The target is a Roadblock/LAMTOR2 domain-containing protein from Deinococcales.

Target sequence: MDVRDILKDVAQIKGITAAAVVSLEGFVIESTSNGDAAVDLDFLGGVASSSATSAQSLIDAFGKGKMNHMMIEFDEGPVLMSTLGDFMLLTTLESAQDLGRVRFQLKKFLPQLSSALQA

Starting binder sequence: SLSAKNFRRIIIEVEAEDGDLELILIINKDGEIVGPEGVGADDLIEDNEEAMKIAREMAKKLIKKLKEQ

Predicted complex (target, then binder):
């Protein structure tokens, strides 16, 4: 499966409004949405890149290794970020109430995306 | 834009290889940061001066980005 097909499956997870793969510099490689996303994904890519860099500095201060995941909860809903080598998966959620279930359901897609991004 | 008028609190959770961190940014209606309050599940961010400095810079960068929209 290519990245676009995997993202469409990710976006079908109940509670996800949009999904994107972005570079570490914040550029959107591929994206999909289930209607009206609350935020521009290109803009969100820049937020994710900047925030991930800062989060890694914070982790370094405690000696915790590399960042695997990050969540930023805005008033409009949570954004989940997952590291995929030189890329990140971003998902926007309808509600913080969906966080636990969405995190669990996302786990199987991360290896699929990592493999597709290395092709 | 993500409006500063809607921000009261931004919760940031970070999962790393060897532990998790949580940071709460409190932002007023003018977009000013009135303080990061760090609550690490395994670590006391508020007791780590280097970590608090990083958290404040992170908050400044995030607010700046949100205003640019």
């Amino acid at each position: 499966m290519d990245v676009r097909d995997i993202l469409k499956d990710v976006a079908q997870i109940k509670g996800i409004t949009a999904a994107a793969v972005v570079s570490l510099e914040g550029f959107v490689i591929e994206s999909t949405s289930n209607g009206d996303a609350a935020v521009d994904l290109d803009f969100l890519g820049g937020v994710a890149s900047s925030s991930a860099t800062s989060a890694q500095s914070l982790i370094d201060a405690f000696g915790k290794g590399k960042m695997n995941h990050m969540m930023i909860e805005f008033d409009e809903g949570p954004v989940l970020m997952s590291t995929l080598g030189d890329f990140m998966l971003l998902t926007t959620l309808e509600s913080a109430q969906d966080l636990g279930r969405v995190r669990f359901q996302l786990k199987k897609f991360l290896p699929q995306l990592s493999s597709a991004l290395q092709a | 834009s993500l409006s500063a008028k809607n921000f009261r609190r931004i919760i940031i959770e970070v999962e790393a290889e060897d532990g998790d961190l949580e940071l709460i940014l409190i932002i007023n209606k003018d977009g000013e940061i009135v303080g990061p309050e760090g609550v690490g599940a395994d670590d006391l961010i508020e007791d780590n001066e280097e970590a608090m400095k990083i958290a404040r810079e992170m908050a400044k960068k995030l607010i700046k980005k949100l205003k640019e929209q």

Every structure and outcome here is computed, and none is measured.

## Candidate 1

How is L2W predicted to fare against the starting design, the running best? About equally, so it is not kept.

The binder's loop residue Leu2 touches the target's Phe74 and Glu76. Tryptophan also reaches Phe43, Leu44 and Val79, but this wider hydrophobic contact brings no clear gain.

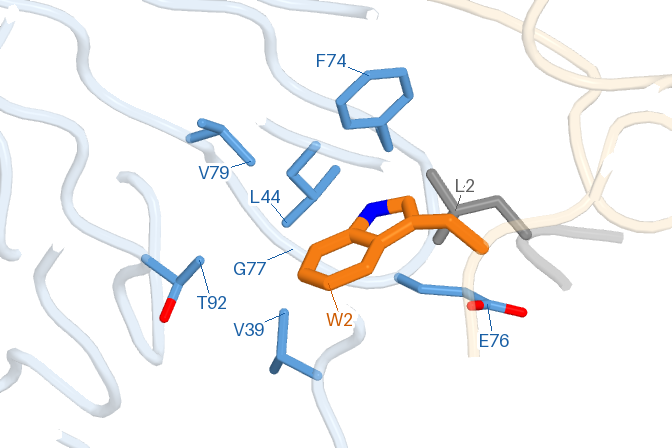
L2W near the target's Leu44, Phe74 and Glu76, with the old side chain gray, the new one orange and target residues blue. Only one of the repeated predictions is pictured each time, with dashes for its possible hydrogen bonds; the description keeps to bonds found in a majority of the models.

## Candidate 2

Do D43Y and A51W together weaken the predicted interaction? Yes, they do.

Binder loop position 43 makes no steady contact either way. In the helix, Ala51 touches the target's Phe62, whereas tryptophan finds no lasting partner. The binder's first strand also loses backbone hydrogen bonds to the target's Met71 and Glu73. Crowding is plausible, but neither substitution is tested alone.

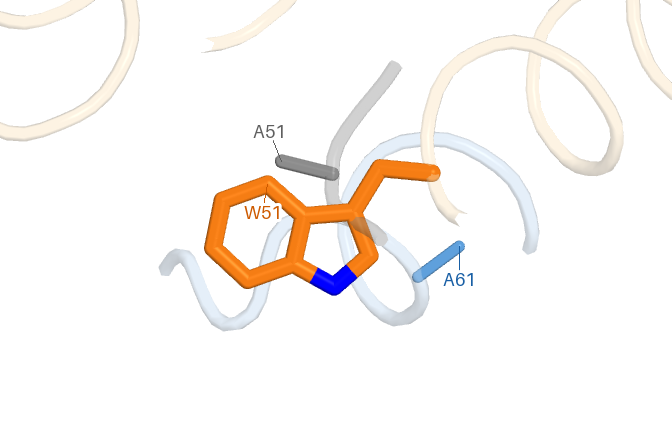
A51W near the target's Ala61, with the old binder overlaid on the new pose.

## Candidate 3

Is predicted binding enhanced by I12V? No, it is essentially unaltered, and the running best stands.

On the binder's first strand, Ile12 rests against the target's Met70 and Ile72. The smaller valine meets Ala55, Ile59, Met67 and Met70, much as binder Val14 does in the starting design. Hydrophobic contacts seem to be traded rather than added.

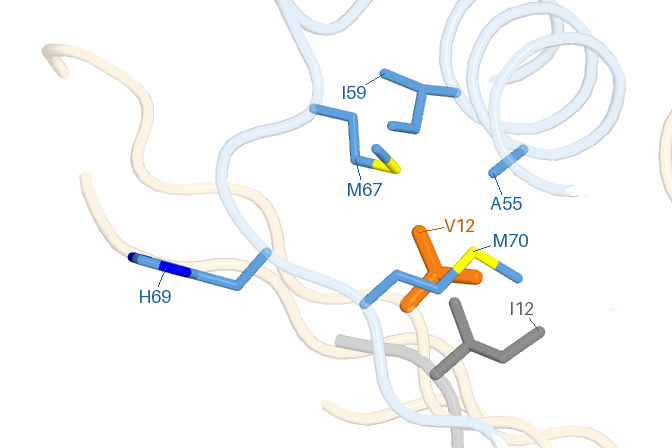
I12V near the target's Ala55, Ile59, Met67 and Met70, with the old binder overlaid.

## Candidate 4

Is L62V expected to be a stronger binder than the running best, or a weaker one? A weaker one.

The binder's helical Leu62 only grazes the target's Val47 and Ser51, and valine only grazes Ser51 and Phe74. These contacts explain little. Valine is shorter and less suited to helices, so the binder's own packing may suffer.

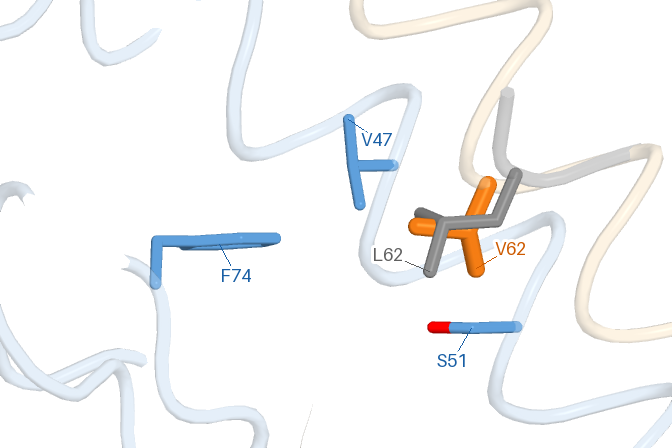
L62V near the target's Val47, Ser51 and Phe74.

## Candidate 5

How does I12V with A51L compare with the running best? It is predicted to fare worse.

Binder Val12 keeps the target's Met70 but loses Ile72. Leu51 adds the target's Ala61 to its Phe62 contact, while the neighbouring binder residue Glu50 loses Ala61. Since I12V alone is neutral, the bulkier Leu51, or the combination, is the likely cause.

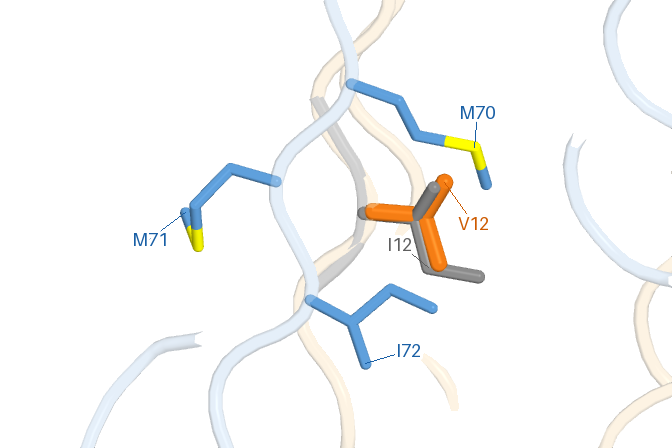
I12V near the target's Met70, Met71 and Ile72.

## Candidate 6

Does L21A weaken the modelled interaction? Yes, it does.

From the binder's second strand, Leu21 covers the target's hydrophobic Leu58, Ile59 and Phe62. Alanine holds none of them, probably because it is too short, and the first strand loses its original backbone bonds to the target's Met71 and Glu73.

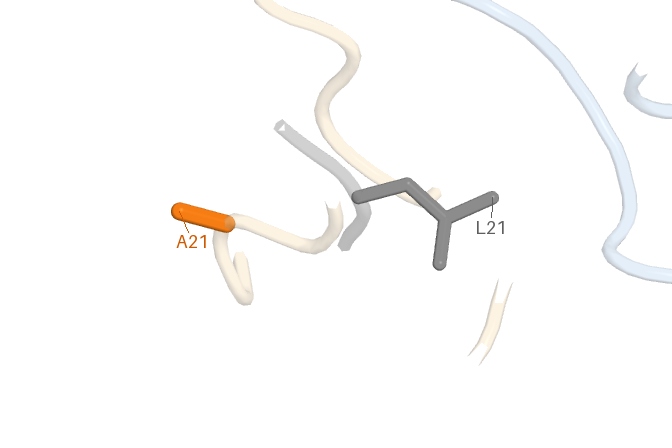
L21A with the old binder overlaid and no target residue close enough to draw.

## Candidate 7

Is predicted binding enhanced by I12V with I54Q? No, it is diminished.

Binder Val12 again touches only the target's Met70. In the helix, Gln54 meets the target's Ser57 and Leu58, just as isoleucine does. A polar amide probably suits Leu58 less well, though I54Q is never tested alone.

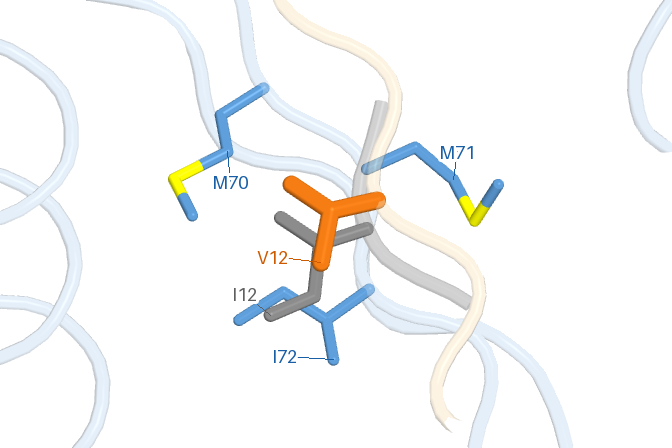
I12V near the target's Met70, Met71 and Ile72.

## Candidate 8

Does L21Y with L44T give a stronger predicted binder or a weaker one? A stronger one, which becomes the running best.

Binder Tyr21 gives up leucine's contacts with the target's Leu58 and Ile59, but keeps Phe62 and hydrogen-bonds to the backbone of Lys64. In a binder loop, Thr44 brushes Phe62, where leucine has no steady contact.

The pose shifts, with binder Arg9 replacing Ile11 as the backbone partner of the target's Glu73. Tyrosine's ring and hydroxyl may anchor this arrangement, but the credit belongs to the pair.

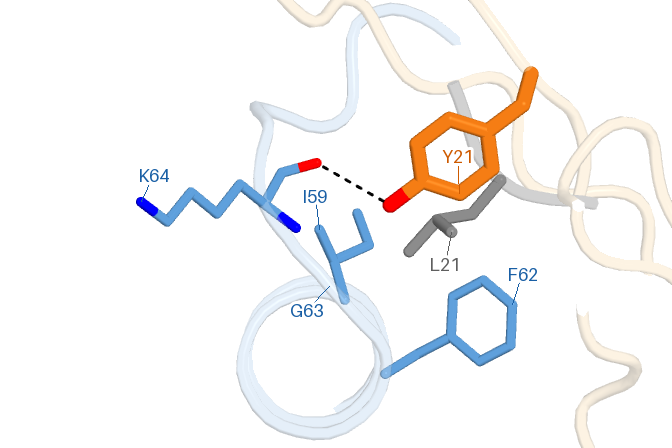
L21Y near the target's Ile59, Phe62 and Lys64, with the old binder overlaid.

## Candidate 9

How is A55L predicted to fare against the running best? Far worse.

The binder's helical Ala55 sits against the target's Leu58. Leucine, although larger, hardly reaches it, and binder Tyr21 loses the target's Phe62. The extra bulk may disturb a close fit.

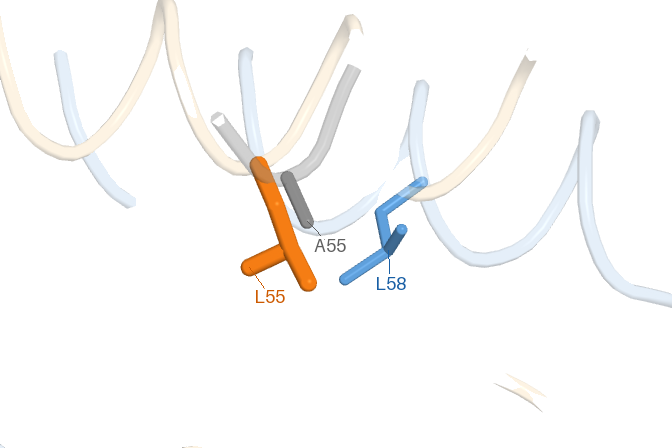
A55L beside the target's Leu58.

## Candidate 10

Do K5I and E15V together weaken the predicted interaction? Yes, greatly.

The binder's loop residue Lys5 makes a backbone hydrogen bond to the target's Asp75, whereas isoleucine lies against Val39, Phe43 and Phe74. On the first strand, Glu15 pairs with the target's Lys66, but valine pairs with Asn68 and His69. The pose shifts, and binder Arg9 loses Glu73. The new hydrophobic contacts apparently cannot offset the changed strand pairing.

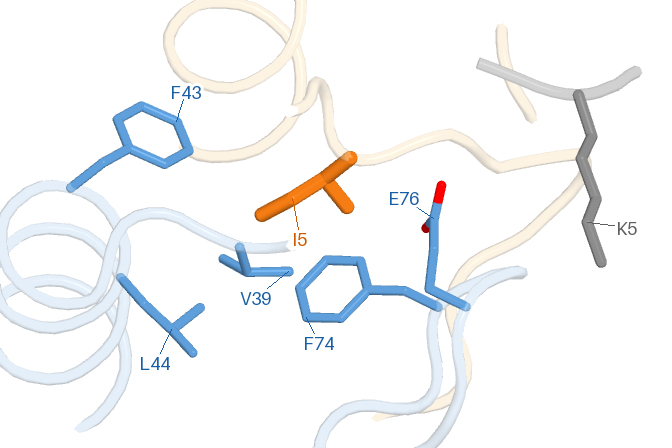
K5I near the target's Val39, Phe43 and Phe74, with the old binder overlaid.

## Candidate 11

Is predicted binding enhanced by F7L? Yes, and this candidate becomes the running best.

In the current pose, the binder's loop residue Phe7 has no steady partner. Leucine settles against the target's Phe74, and the adjacent binder Asn6 gains hydrogen bonds to Asp75 and Glu76. The smaller side chain may let the loop lie closer, outweighing some contacts lost along the strand.

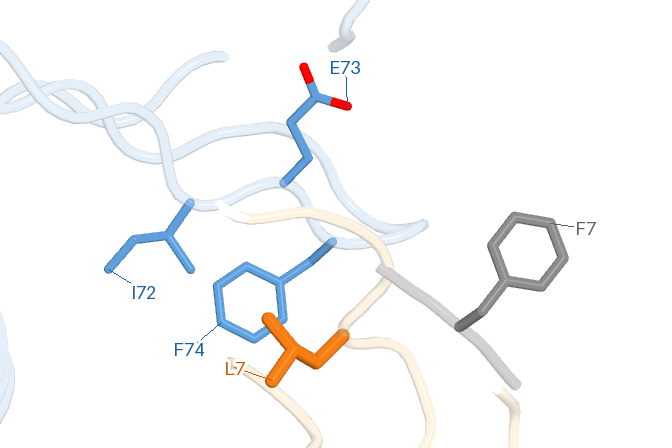
F7L near the target's Ile72, Glu73 and Phe74, with the old binder overlaid.

## Candidate 12

Is G38A expected to bind more strongly than the running best, or more weakly? More strongly, so it is carried forward.

Gly38, on the binder's third strand, makes no steady contact. Alanine's methyl group meets the target's Phe62, as does binder Ala41 now, and binder Ala51 gains Ala61. Better burial of the Phe62 ring is a plausible reason.

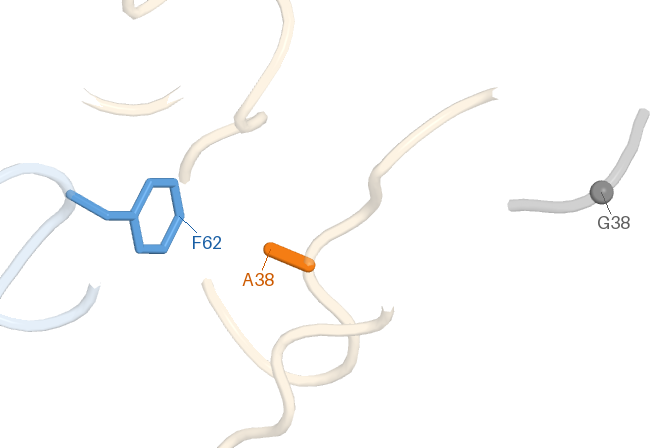
G38A beside the target's Phe62, with the old binder overlaid.

## Candidate 13

How does K61S compare with the running best? It is predicted to fare about equally, and is not kept.

The binder's helical Lys61 only skims the target's Ser50 and Ser54. Serine makes no steady contact, so there seems to be little to lose here.

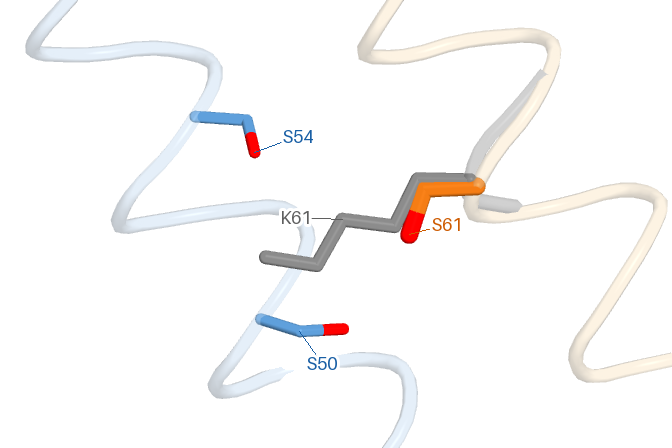
K61S near the target's Ser50 and Ser54.

## Candidate 14

Does M58Q weaken the modelled interaction? Yes, it does.

From the binder's helix, Met58 reaches the target's Ser54, Ala55 and Met70. Glutamine lies against Ser57 and Leu58 instead, and binder Asn6 and Tyr21 lose the target's Glu76 and Phe62, respectively. The largely nonpolar site seems to suit methionine better than an amide.

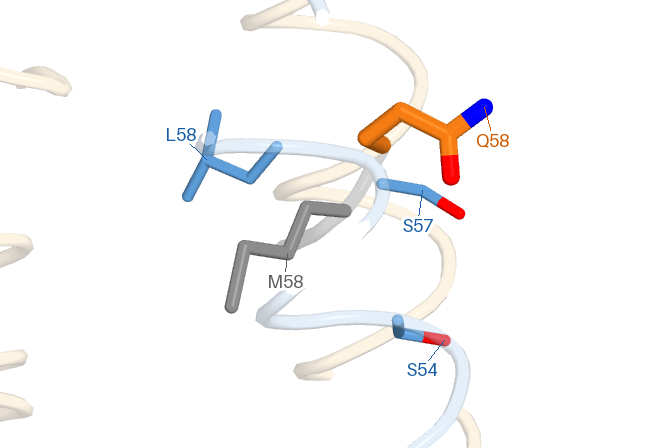
M58Q near the target's Ser54, Ser57 and Leu58, with the old binder overlaid.

## Candidate 15

Is predicted binding enhanced by L23P with M58W? No, it is sharply diminished.

On the binder's second strand, Leu23 covers the target's Leu58, Ile59 and Phe62. Proline loses them all and, lacking a backbone NH, may disrupt the sheet. Binder Trp58 touches the target's Ser51, Ser54, Ala55 and Leu58, but not Met70. Either substitution could be responsible.

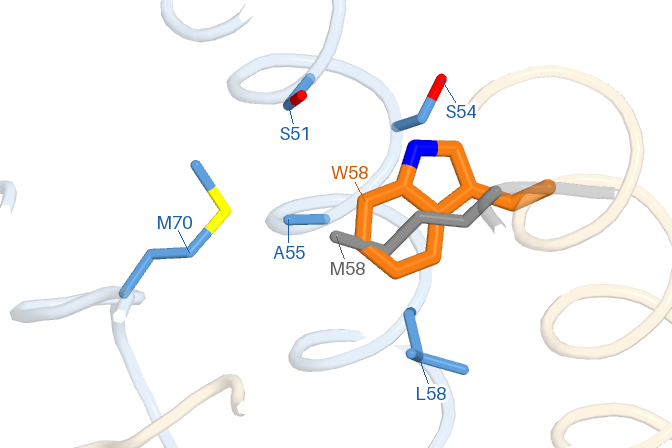
M58W near the target's Ser51, Ser54, Ala55, Leu58 and Met70.

## Candidate 16

Does E13L with M58A give a stronger predicted binder or a weaker one? A much weaker one.

On the binder's first strand, Leu13 retains glutamate's backbone bonds to the target's Asn68 and His69, but cannot form its salt bridge with Arg103. Binder Ala58 touches only the target's Leu58, and several binder residues release Phe62. Lost charge pairing and lost packing may both contribute.

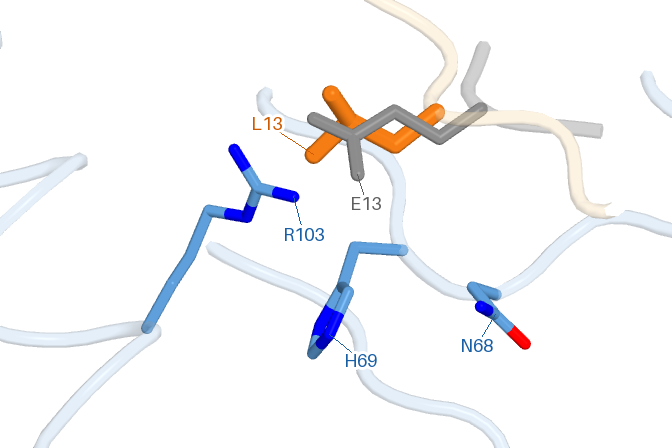
E13L near the target's Asn68, His69 and Arg103.

## What the predictions favor

The overall best is candidate 12, carrying F7L, L21Y, G38A and L44T. It is predicted to bind far better than the starting design, with a confidently modelled interface.

Final sequence: SLSAKNLRRIIIEVEAEDGDYELILIINKDGEIVGPEAVGADDTIEDNEEAMKIAREMAKKLIKKLKEQ

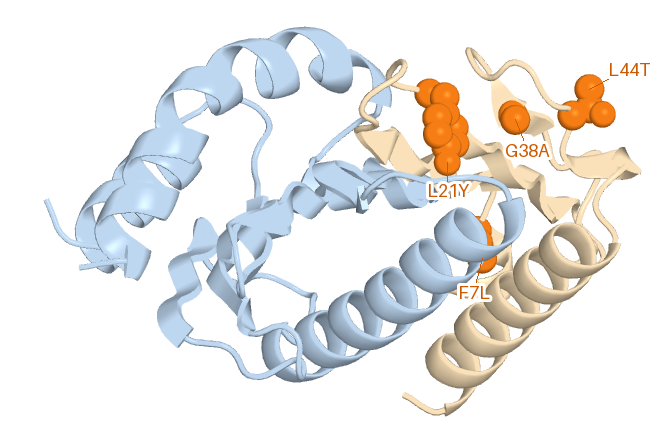
The final complex, with the target pale blue, the binder pale orange and the changed side chains as orange spheres.

The predictions favor a binder strand that pairs with the target's edge from Lys66 to Glu73. Binder Arg8, Arg9 and Glu13 add salt bridges to the target's Asp75, Glu73 and Arg103, respectively, while Ile10, Ile12 and Val14 supply hydrophobic packing. Just before the strand, leucine at binder position 7 suits the target's Phe74 better than phenylalanine does.

The target's Leu58, Ile59 and Phe62 call for nonpolar cover. The favored design provides Tyr21, Leu23 and Ile54, with small alanines at 38, 51 and 55. Further along the binder's helix, the models prefer methionine at 58, reaching the target's Met70, and leucine at 62.

The predictions argue against truncating binder position 21 or enlarging 55. With less certainty, because these substitutions come in pairs, they also discourage bulk at 51, a polar side chain at 54, proline at 23 and removal of the charge at 13.